# Mutating a nanobody against a helix-turn-helix regulator

The target is a helix-turn-helix transcriptional regulator from Eubacteriales.

Target sequence: MGKELQKRKERRGNTLHVDVNRLKGKTVERGMTGEEMAKELGISQSTYYRKLGSGGVTFTLAQTFKIADILNLSESERIAIFFAD

Starting nanobody, numbered sequentially rather than by an antibody scheme: QVQLVESGGGLVQAGGSLRLSCAASGFTGSIIGDWWYRQAPGKEREWVAAIFKRSGRAWYADSVKGRFTISRDNAKNTVYLQMNSLKPEDTAVYYCNVLERLGPNQFEEYWGQGTQVTVSA

This is the structural model for those sequences.
Amino acid sequence: MGKELQKRKERRGNTLHVDVNRLKGKTVERGMTGEEMAKELGISQSTYYRKLGSGGVTFTLAQTFKIADILNLSESERIAIFFAD
Amino acid sequence: QVQLVESGGGLVQAGGSLRLSCAASGFTGSIIGDWWYRQAPGKEREWVAAIFKRSGRAWYADSVKGRFTISRDNAKNTVYLQMNSLKPEDTAVYYCNVLERLGPNQFEEYWGQGTQVTVSA
């Protein structure tokens, strides 16, 4: 994006409504660490935690579906975590 | 190779309706679903509506719920956004986003060029 954020900038108005606590809970439930999640996503650990710390709204749509695959989320869980209810 | 063709934008008076289309072609993997976003001048892009291709399940942002309807014609690989009861606040460039699954843990997003919707008071 002009600036990195952008693809952002490209993207960034909140394109997602993320329940970060539920995401963290599912991550623990599946025996995964944030470091392992970052590795599976192909991003740095610092980037992963920064995205969580910003309320999850900077994950790309592709990243949320990668997370859903990694955590074996059902369609309902994916919606509840990433797409607001 | 992948192409998204957006159409249907324009100028309309408050209370009017528009129907946006996003025709998708050239995919080699499975289309997961379609997302509509919008971006008003000087604001961040925001999500508006989404639909899963397989289930047909749809979601809406609170600001458009009850006024906008997303639908999909699977035979034409085309998603529609029916926008009713338009308000000046709905003025924005509207973007279609299509999510393709290429394989396990492999996803790609494609964005349309955007179509302008202007709602006059």
């Amino acid at each position: 994006m002009g600036k990195e954020l952008q693809k952002r900038k490209e993207r960034r108005g909140n394109t997602l409504h993320v329940d970060v606590n539920r995401l963290k809970g599912k991550t623990v439930e599946r025996g995964m660490t944030g470091e392992e999640m970052a590795k599976e996503l192909g991003i740095s650990q610092s980037t992963y935690y920064r995205k969580l710390g910003s309320g999850g709204v900077t994950f790309t749509l592709a990243q949320t579906f990668k997370i859903a695959d990694i955590l074996n989320l059902s369609e309902s869980e994916r919606i509840a975590i990433f797409f607001a209810d | 190779q992948v192409q998204l063709v957006e159409s249907g934008g324009g100028l309309v008076q408050a209370g009017g309706s528009l129907r946006l289309s996003c025709a998708a072609s050239g995919f080699t993997g499975s289309i997961i679903g379609d997302w509509w976003y919008r971006q008003a001048p000087g604001k961040e892009r925001e999500w508006v509506a989404a639909i899963f291709k397989r289930s047909g399940r749809a979601w809406y942002a609170d600001s458009v719920k009850g006024r906008f309807t997303i639908s999909r014609d699977n035979a034409k690989n085309t998603v529609y956004l029916q926008m009713n009861s338009l308000k000046p606040e709905d003025t924005a460039v509207y973007y279609c986003n299509v999510l393709e699954r290429l394989g396990p843990n492999q996803f790609e997003e494609y964005w349309g060029q955007g179509t302008q919707v202007t709602v006059s008071a």

All structures and binding outcomes here are computed, and none has been measured.

## Round 1: I32->L/N97->F/L99->Y/E109->T

The predicted effect of I32->L/N97->F/L99->Y/E109->T is strongly negative. In the starting nanobody, I32 of CDR1 rests on target F65. In CDR3, N97 grazes target L61, L99 lies against target A62 and F65, and E109 hydrogen-bonds to the target backbone at L61 and A62.

The variant cannot be placed reliably, so its contacts are unknown. The new rings may crowd the surface, and threonine may be too short to reach the backbone, but these effects cannot be separated.

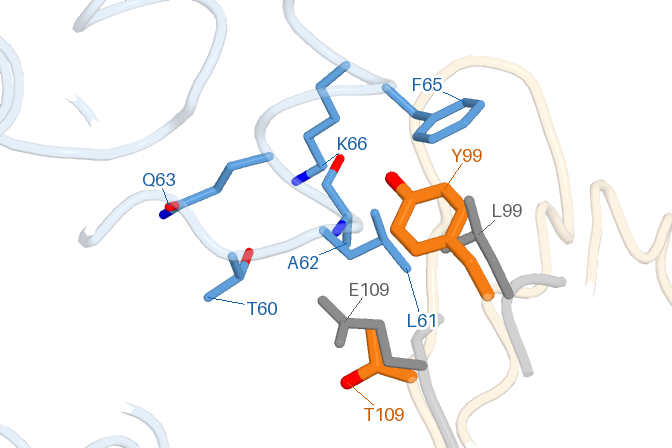
L99->Y/E109->T overlaid on the earlier pose near target L61, A62 and F65, with old side chains gray, new ones orange and target residues blue. The close-ups each come from a single predicted structure, whose polar contacts are dashed; a bond that most other predictions lack is treated as absent in the text.

## Round 2: L99->V

L99->V alone gives a poorer predicted binder, with no dependable pose. Valine is still hydrophobic, but it is shorter than leucine and branches closer to the backbone. It plausibly falls short of target A62 and F65, suggesting that shape matters here as well as hydrophobicity.

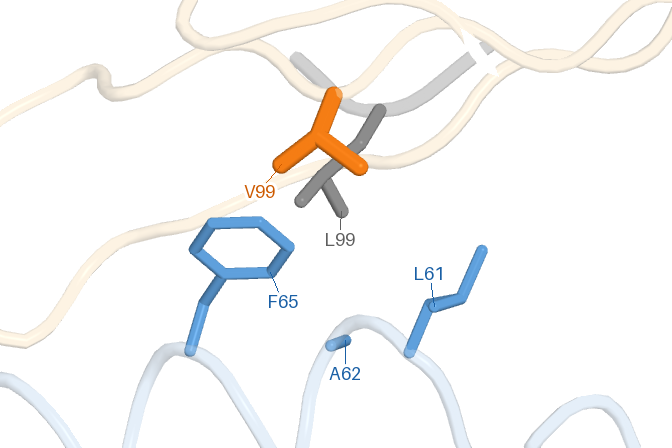
L99->V beside target L61, A62 and F65.

## Round 3: R101->H/N105->Y/F107->W/E109->A

The CDR3 mutations R101->H/N105->Y/F107->W/E109->A are predicted to be severely damaging. Originally, binder R101 forms a salt bridge with target D69, and binder N105 makes a backbone hydrogen bond to that same residue. Binder F107 covers target A62, F65, K66 and D69.

The new arrangement is uncertain. Histidine, being mostly neutral, probably gives up the salt bridge, and alanine cannot hydrogen-bond as glutamate does, but no single mutation can be blamed.

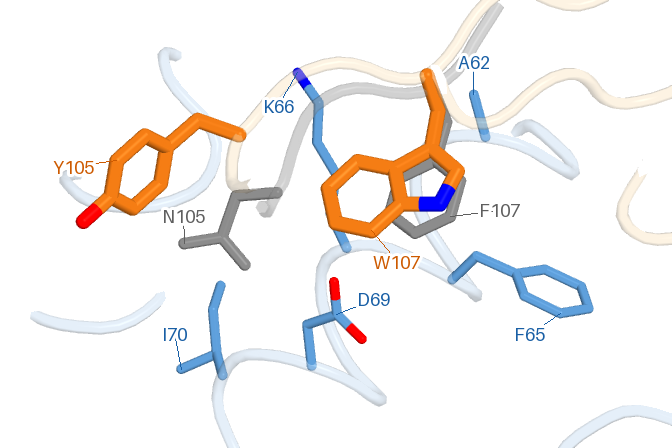
F107->W/N105->Y overlaid on the earlier pose near target F65, K66, D69 and I70.

## Round 4: F52->K

F52->K, in CDR2, has a negative predicted effect, so the starting sequence remains the working design. The phenylalanine sits against target F65, E75 and I79. Lysine could in principle pair with E75, but no reliable pose supports that. A likely cost is trading a hydrophobic ring for a charge beside nonpolar side chains.

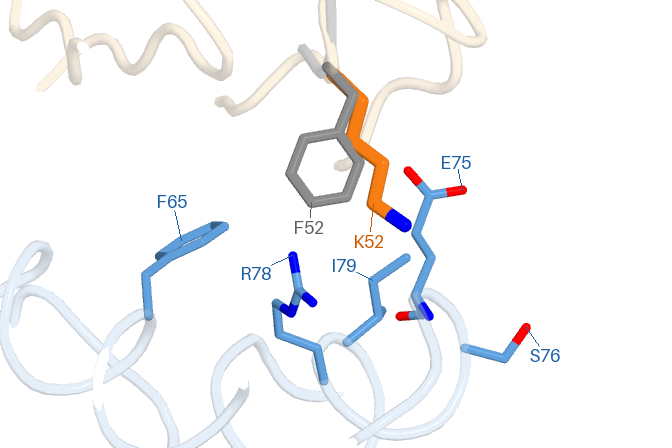
F52->K overlaid on the earlier pose near target F65, E75 and I79.

## Round 5: N105->Y

With N105->Y in CDR3, the nanobody is a better predicted binder and becomes the working design. Tyrosine keeps the backbone hydrogen bond to target D69 and adds packing against target K66, D69 and I70. The pose also shifts, bringing binder F52 onto target F83.

The broad ring probably helps by covering more of the helix. The same mutation was part of round 3, which shows how a damaging combination can hide an advantageous member.

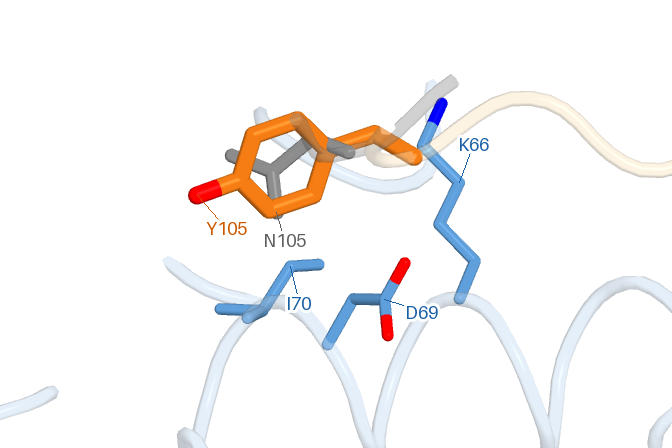
N105->Y beside target K66, D69 and I70.

## Round 6: S55->D/L99->F/R101->M/E109->Q

S55->D/L99->F/R101->M/E109->Q produces a far poorer predicted binder whose placement is unresolved. Binder S55, in CDR2, now only brushes target E75, and aspartate there could repel it. In CDR3, methionine cannot keep the salt bridge to target D69, and glutamine removes the charge facing the target backbone. Phenylalanine may overfill the space where L99 now meets target L61, A62 and F65. Any of these could contribute.

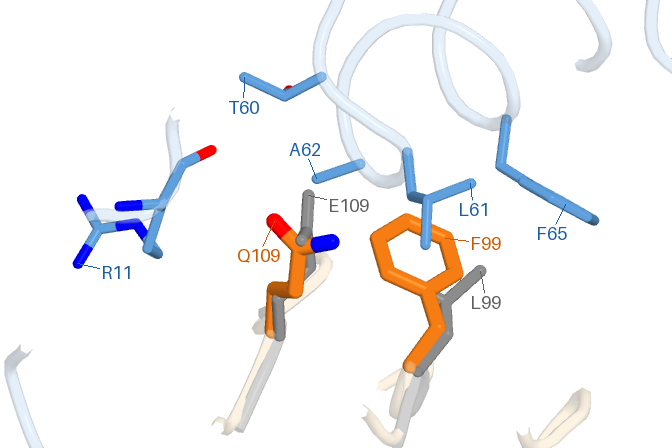
L99->F/E109->Q overlaid on the earlier pose near target T60, L61, A62 and F65.

## Round 7: F107->Y

F107->Y, in CDR3, is predicted to be tolerated, with no clear gain, and is not carried forward. The ring still covers target A62, F65, K66 and D69, and tyrosine adds a hydrogen bond to D69. A close approach between like charges, binder R101 and target R78, also disappears. Both changes look helpful, but a new hydrogen bond may only repay the cost of displacing water.

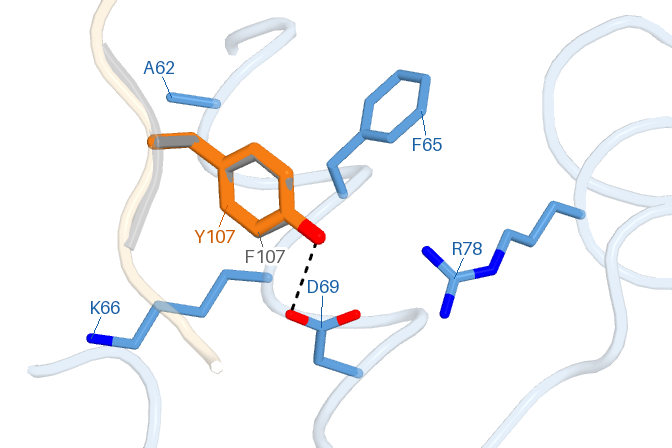
F107->Y near target F65, K66, D69 and R78, with the old binder overlaid on the new pose.

## Round 8: E109->K

Reversing a CDR3 charge with E109->K is predicted to be highly damaging, and no trustworthy pose emerges. Glutamate hydrogen-bonds to the backbone of target L61 and A62, at the start of a helix. Such sites typically expose backbone NH groups and favor a negatively charged acceptor. Lysine is a positively charged donor, which likely explains the loss.

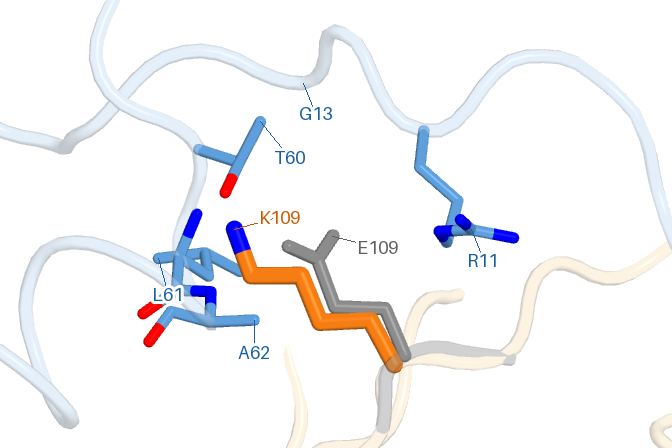
E109->K overlaid on the earlier pose near target R11, T60, L61 and A62.

## Round 9: I32->P/L99->I/R101->Y/F107->Y

For I32->P/L99->I/R101->Y/F107->Y, the predicted effect is strongly negative, and the new contacts cannot be assigned. Since F107->Y is tolerated alone, suspicion falls on the others. Proline may distort CDR1 beside target F65, isoleucine changes the branching at binder position 99, and tyrosine at 101 cannot form a salt bridge with target D69.

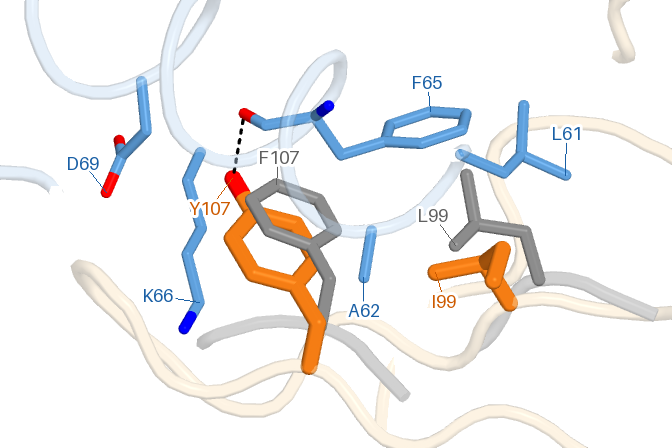
F107->Y/L99->I beside target L61, A62, F65, K66 and D69.

## Round 10: L102->R

L102->R leaves predicted binding essentially unchanged and is not kept. Neither side chain makes a lasting contact with the target, which probably explains why this CDR3 position accepts such different chemistry. Elsewhere, binder E109 gains a hydrogen bond to target T60, without evident benefit.

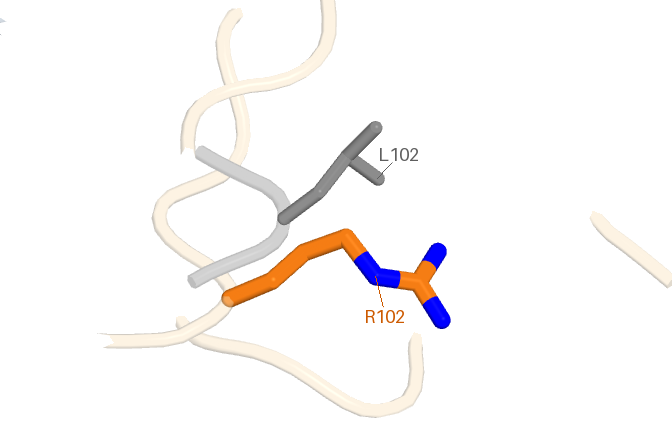
L102->R, with no target residue near enough to be drawn.

## Round 11: F52->R

The F52->R variant is a much poorer predicted binder and has no reliable pose. In the working design, this CDR2 ring touches target F65, I79 and F83, an entirely hydrophobic group. Taken with lysine in round 4, the result suggests that this patch accommodates a positive charge badly, even on a long side chain.

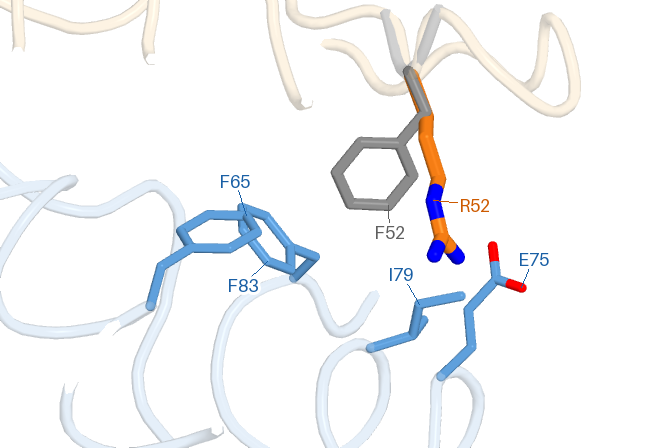
F52->R overlaid on the earlier pose near target F65, E75, I79 and F83.

## Round 12: L99->K

L99->K, in CDR3, is predicted to be severely damaging. Leucine nestles against target L61, A62 and F65, while the position of the lysine is unresolved. Occupying the same spot would presumably strip water from its charged tip, and none of those nonpolar side chains could compensate.

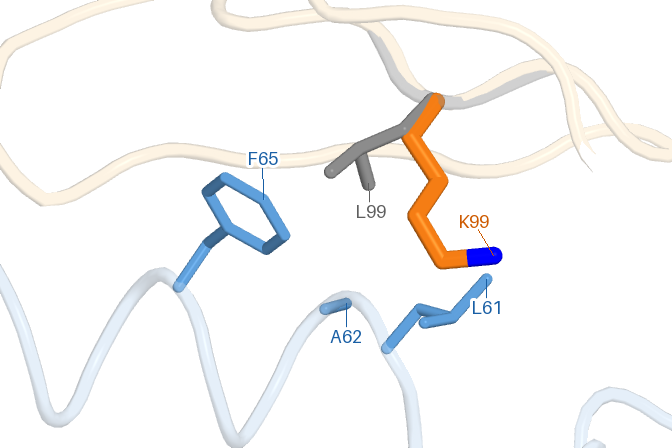
L99->K overlaid on the earlier pose near target L61, A62 and F65.

## Round 13: I32->V/F52->L/N97->V/F107->Y

The predicted effect of I32->V/F52->L/N97->V/F107->Y is strongly positive, and all four mutations join N105->Y in the working design. Binder V32 still rests on target F65, and binder V97, like the asparagine before it, only grazes target L61. Binder L52 keeps target F83 but gives up F65 and I79. Binder Y107 retains its packing and adds the hydrogen bond to target D69.

The pose shifts, separating binder R101 from target R78. Binder E109 stops packing against target L61 but keeps its hydrogen bonding to the backbone.

These contacts do not explain so large a gain. F107->Y alone is neutral, so the other mutations or their combination must matter. Perhaps compact hydrophobic side chains let the loops settle more comfortably.

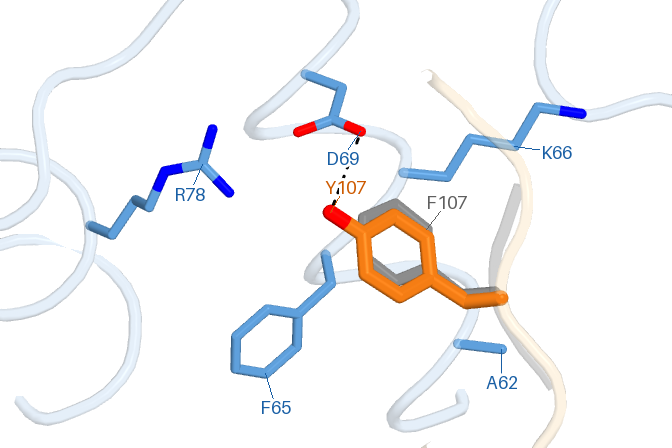
F107->Y near target A62, F65, K66 and D69, with the old binder overlaid on the new pose.

## Round 14: Y105->R

Y105->R is predicted to be tolerated but brings no advantage, so tyrosine stays. Arginine preserves the backbone hydrogen bond to target D69 and the packing against target K66 and I70. It loses packing against D69 and gains a salt bridge with target E40. The trade appears even, with the long arginine stem perhaps standing in for the ring.

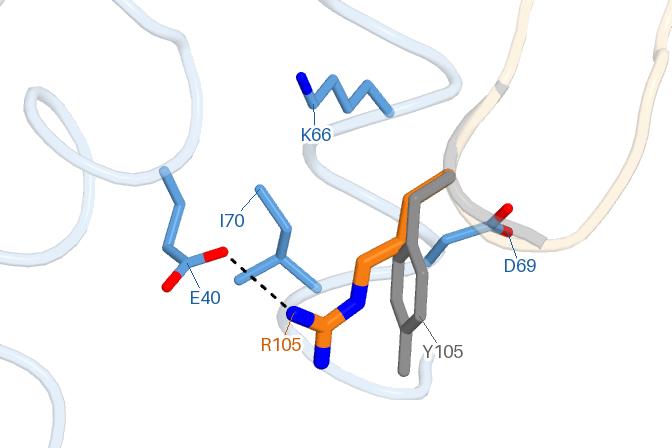
Y105->R near target E40, K66, D69 and I70, with the old binder overlaid on the new pose.

## Round 15: E109->S

E109->S yields a poorer predicted binder. Hydrogen bonding to the backbone of target L61 and A62 is lost. In a shifted pose, the serine bonds to target E10 instead, and binder W111 also leans on that residue. Serine is probably too short to serve the helix end, and the substitute contacts seem not to make up for it.

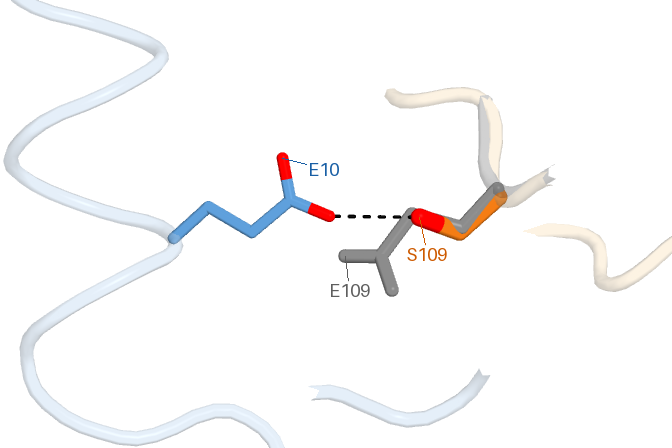
E109->S near target E10, with the old binder overlaid on the new pose.

## Round 16: V32->W/S55->I/P104->S/Y105->Q

V32->W/S55->I/P104->S/Y105->Q, spanning all three CDRs, is predicted to be damaging. Binder W32 still meets target F65, and binder Q105 keeps the contacts of tyrosine with target K66, D69 and I70. Binder positions 55 and 104 remain marginal, near target E75 and D69 respectively.

Binder L52 even gains target F65, and binder R54 forms a salt bridge with target E75. The contacts leave the loss unexplained, a reminder that touching the same residues need not mean fitting equally well.

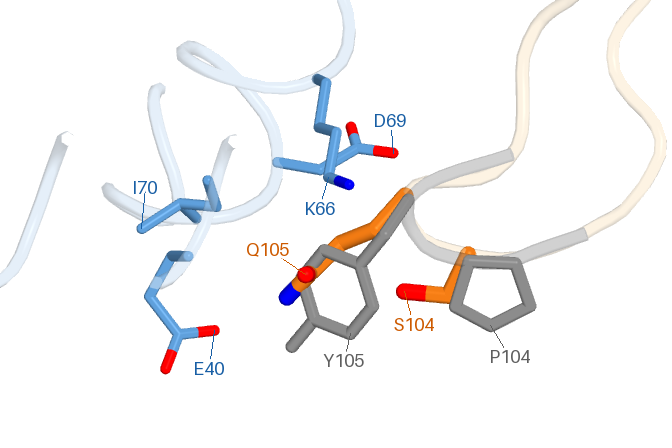
Y105->Q/P104->S near target K66, D69 and I70, with the old binder overlaid on the new pose.

## Round 17: A50->G/R57->S/G103->T/Y105->D

A50->G/R57->S/G103->T/Y105->D has a negative predicted effect. In CDR2, position 50 loses its faint contact with target F83, and position 57 swaps a light touch on target I79 for a hydrogen bond to target E75. In CDR3, position 103 no longer brushes target D69, while D105 loses all the packing of tyrosine and moves its backbone hydrogen bond from target D69 to K66.

New packing by binder Y37, W47 and L52, against target L61, F83 and F65 respectively, does not rescue the variant. A short acidic side chain near target D69 is a plausible cause, though it is not tested alone.

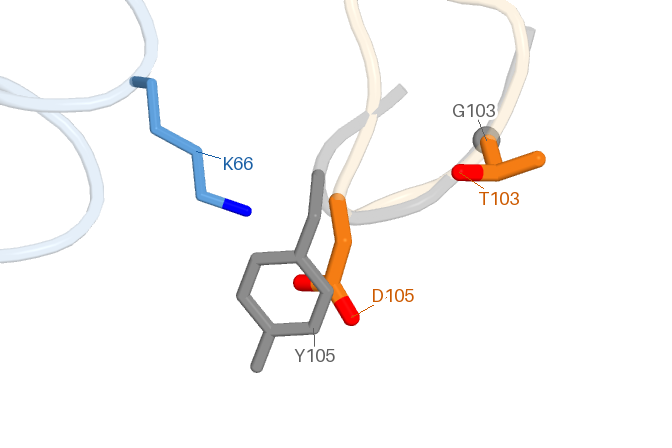
Y105->D/G103->T near target K66, with the old binder overlaid on the new pose.

## The final design

The best design is that of round 13, carrying I32->V/F52->L/N97->V/N105->Y/F107->Y. It is a far better predicted binder than the starting nanobody, although confidence in its modelled interface is only moderate.

Final sequence: QVQLVESGGGLVQAGGSLRLSCAASGFTGSIVGDWWYRQAPGKEREWVAAILKRSGRAWYADSVKGRFTISRDNAKNTVYLQMNSLKPEDTAVYYCVVLERLGPYQYEEYWGQGTQVTVSA

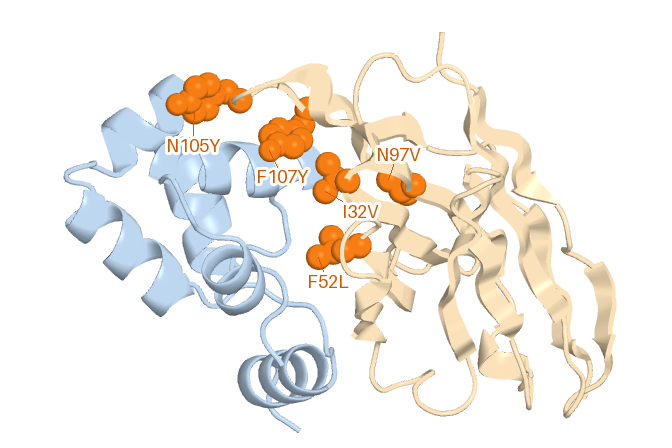
The whole final complex, with the target pale blue, the binder pale orange and side chains that differ from the start as orange spheres.

## What this target wants from a binder

The predictions favor hydrophobic cover for target L61, A62, F65, I79 and F83, supplied by binder V32, W35, L52, W59 and L99. Framework W47 extends the interface to target T15 and L16, though none of these tryptophans is tested by mutation. Leucine is preferred at binder position 99, where even valine is damaging. V32, L52 and V97 are supported only as a group with Y107.

Along the target helix bearing K66, D69 and I70, the predictions favor a large side chain at binder position 105, either tyrosine or arginine, and an aromatic ring at 107. They also favor keeping binder E109 against the target backbone at L61 and A62. Binder R101, paired with target D69, looks worth retaining, although it is only ever replaced alongside other mutations.

The changes to avoid, according to these predictions, are positive charge at binder positions 52, 99 and 109, shorter side chains at 99 and 109, and probably aspartate at 105. An extra hydrogen bond or salt bridge does not by itself signal a better predicted binder.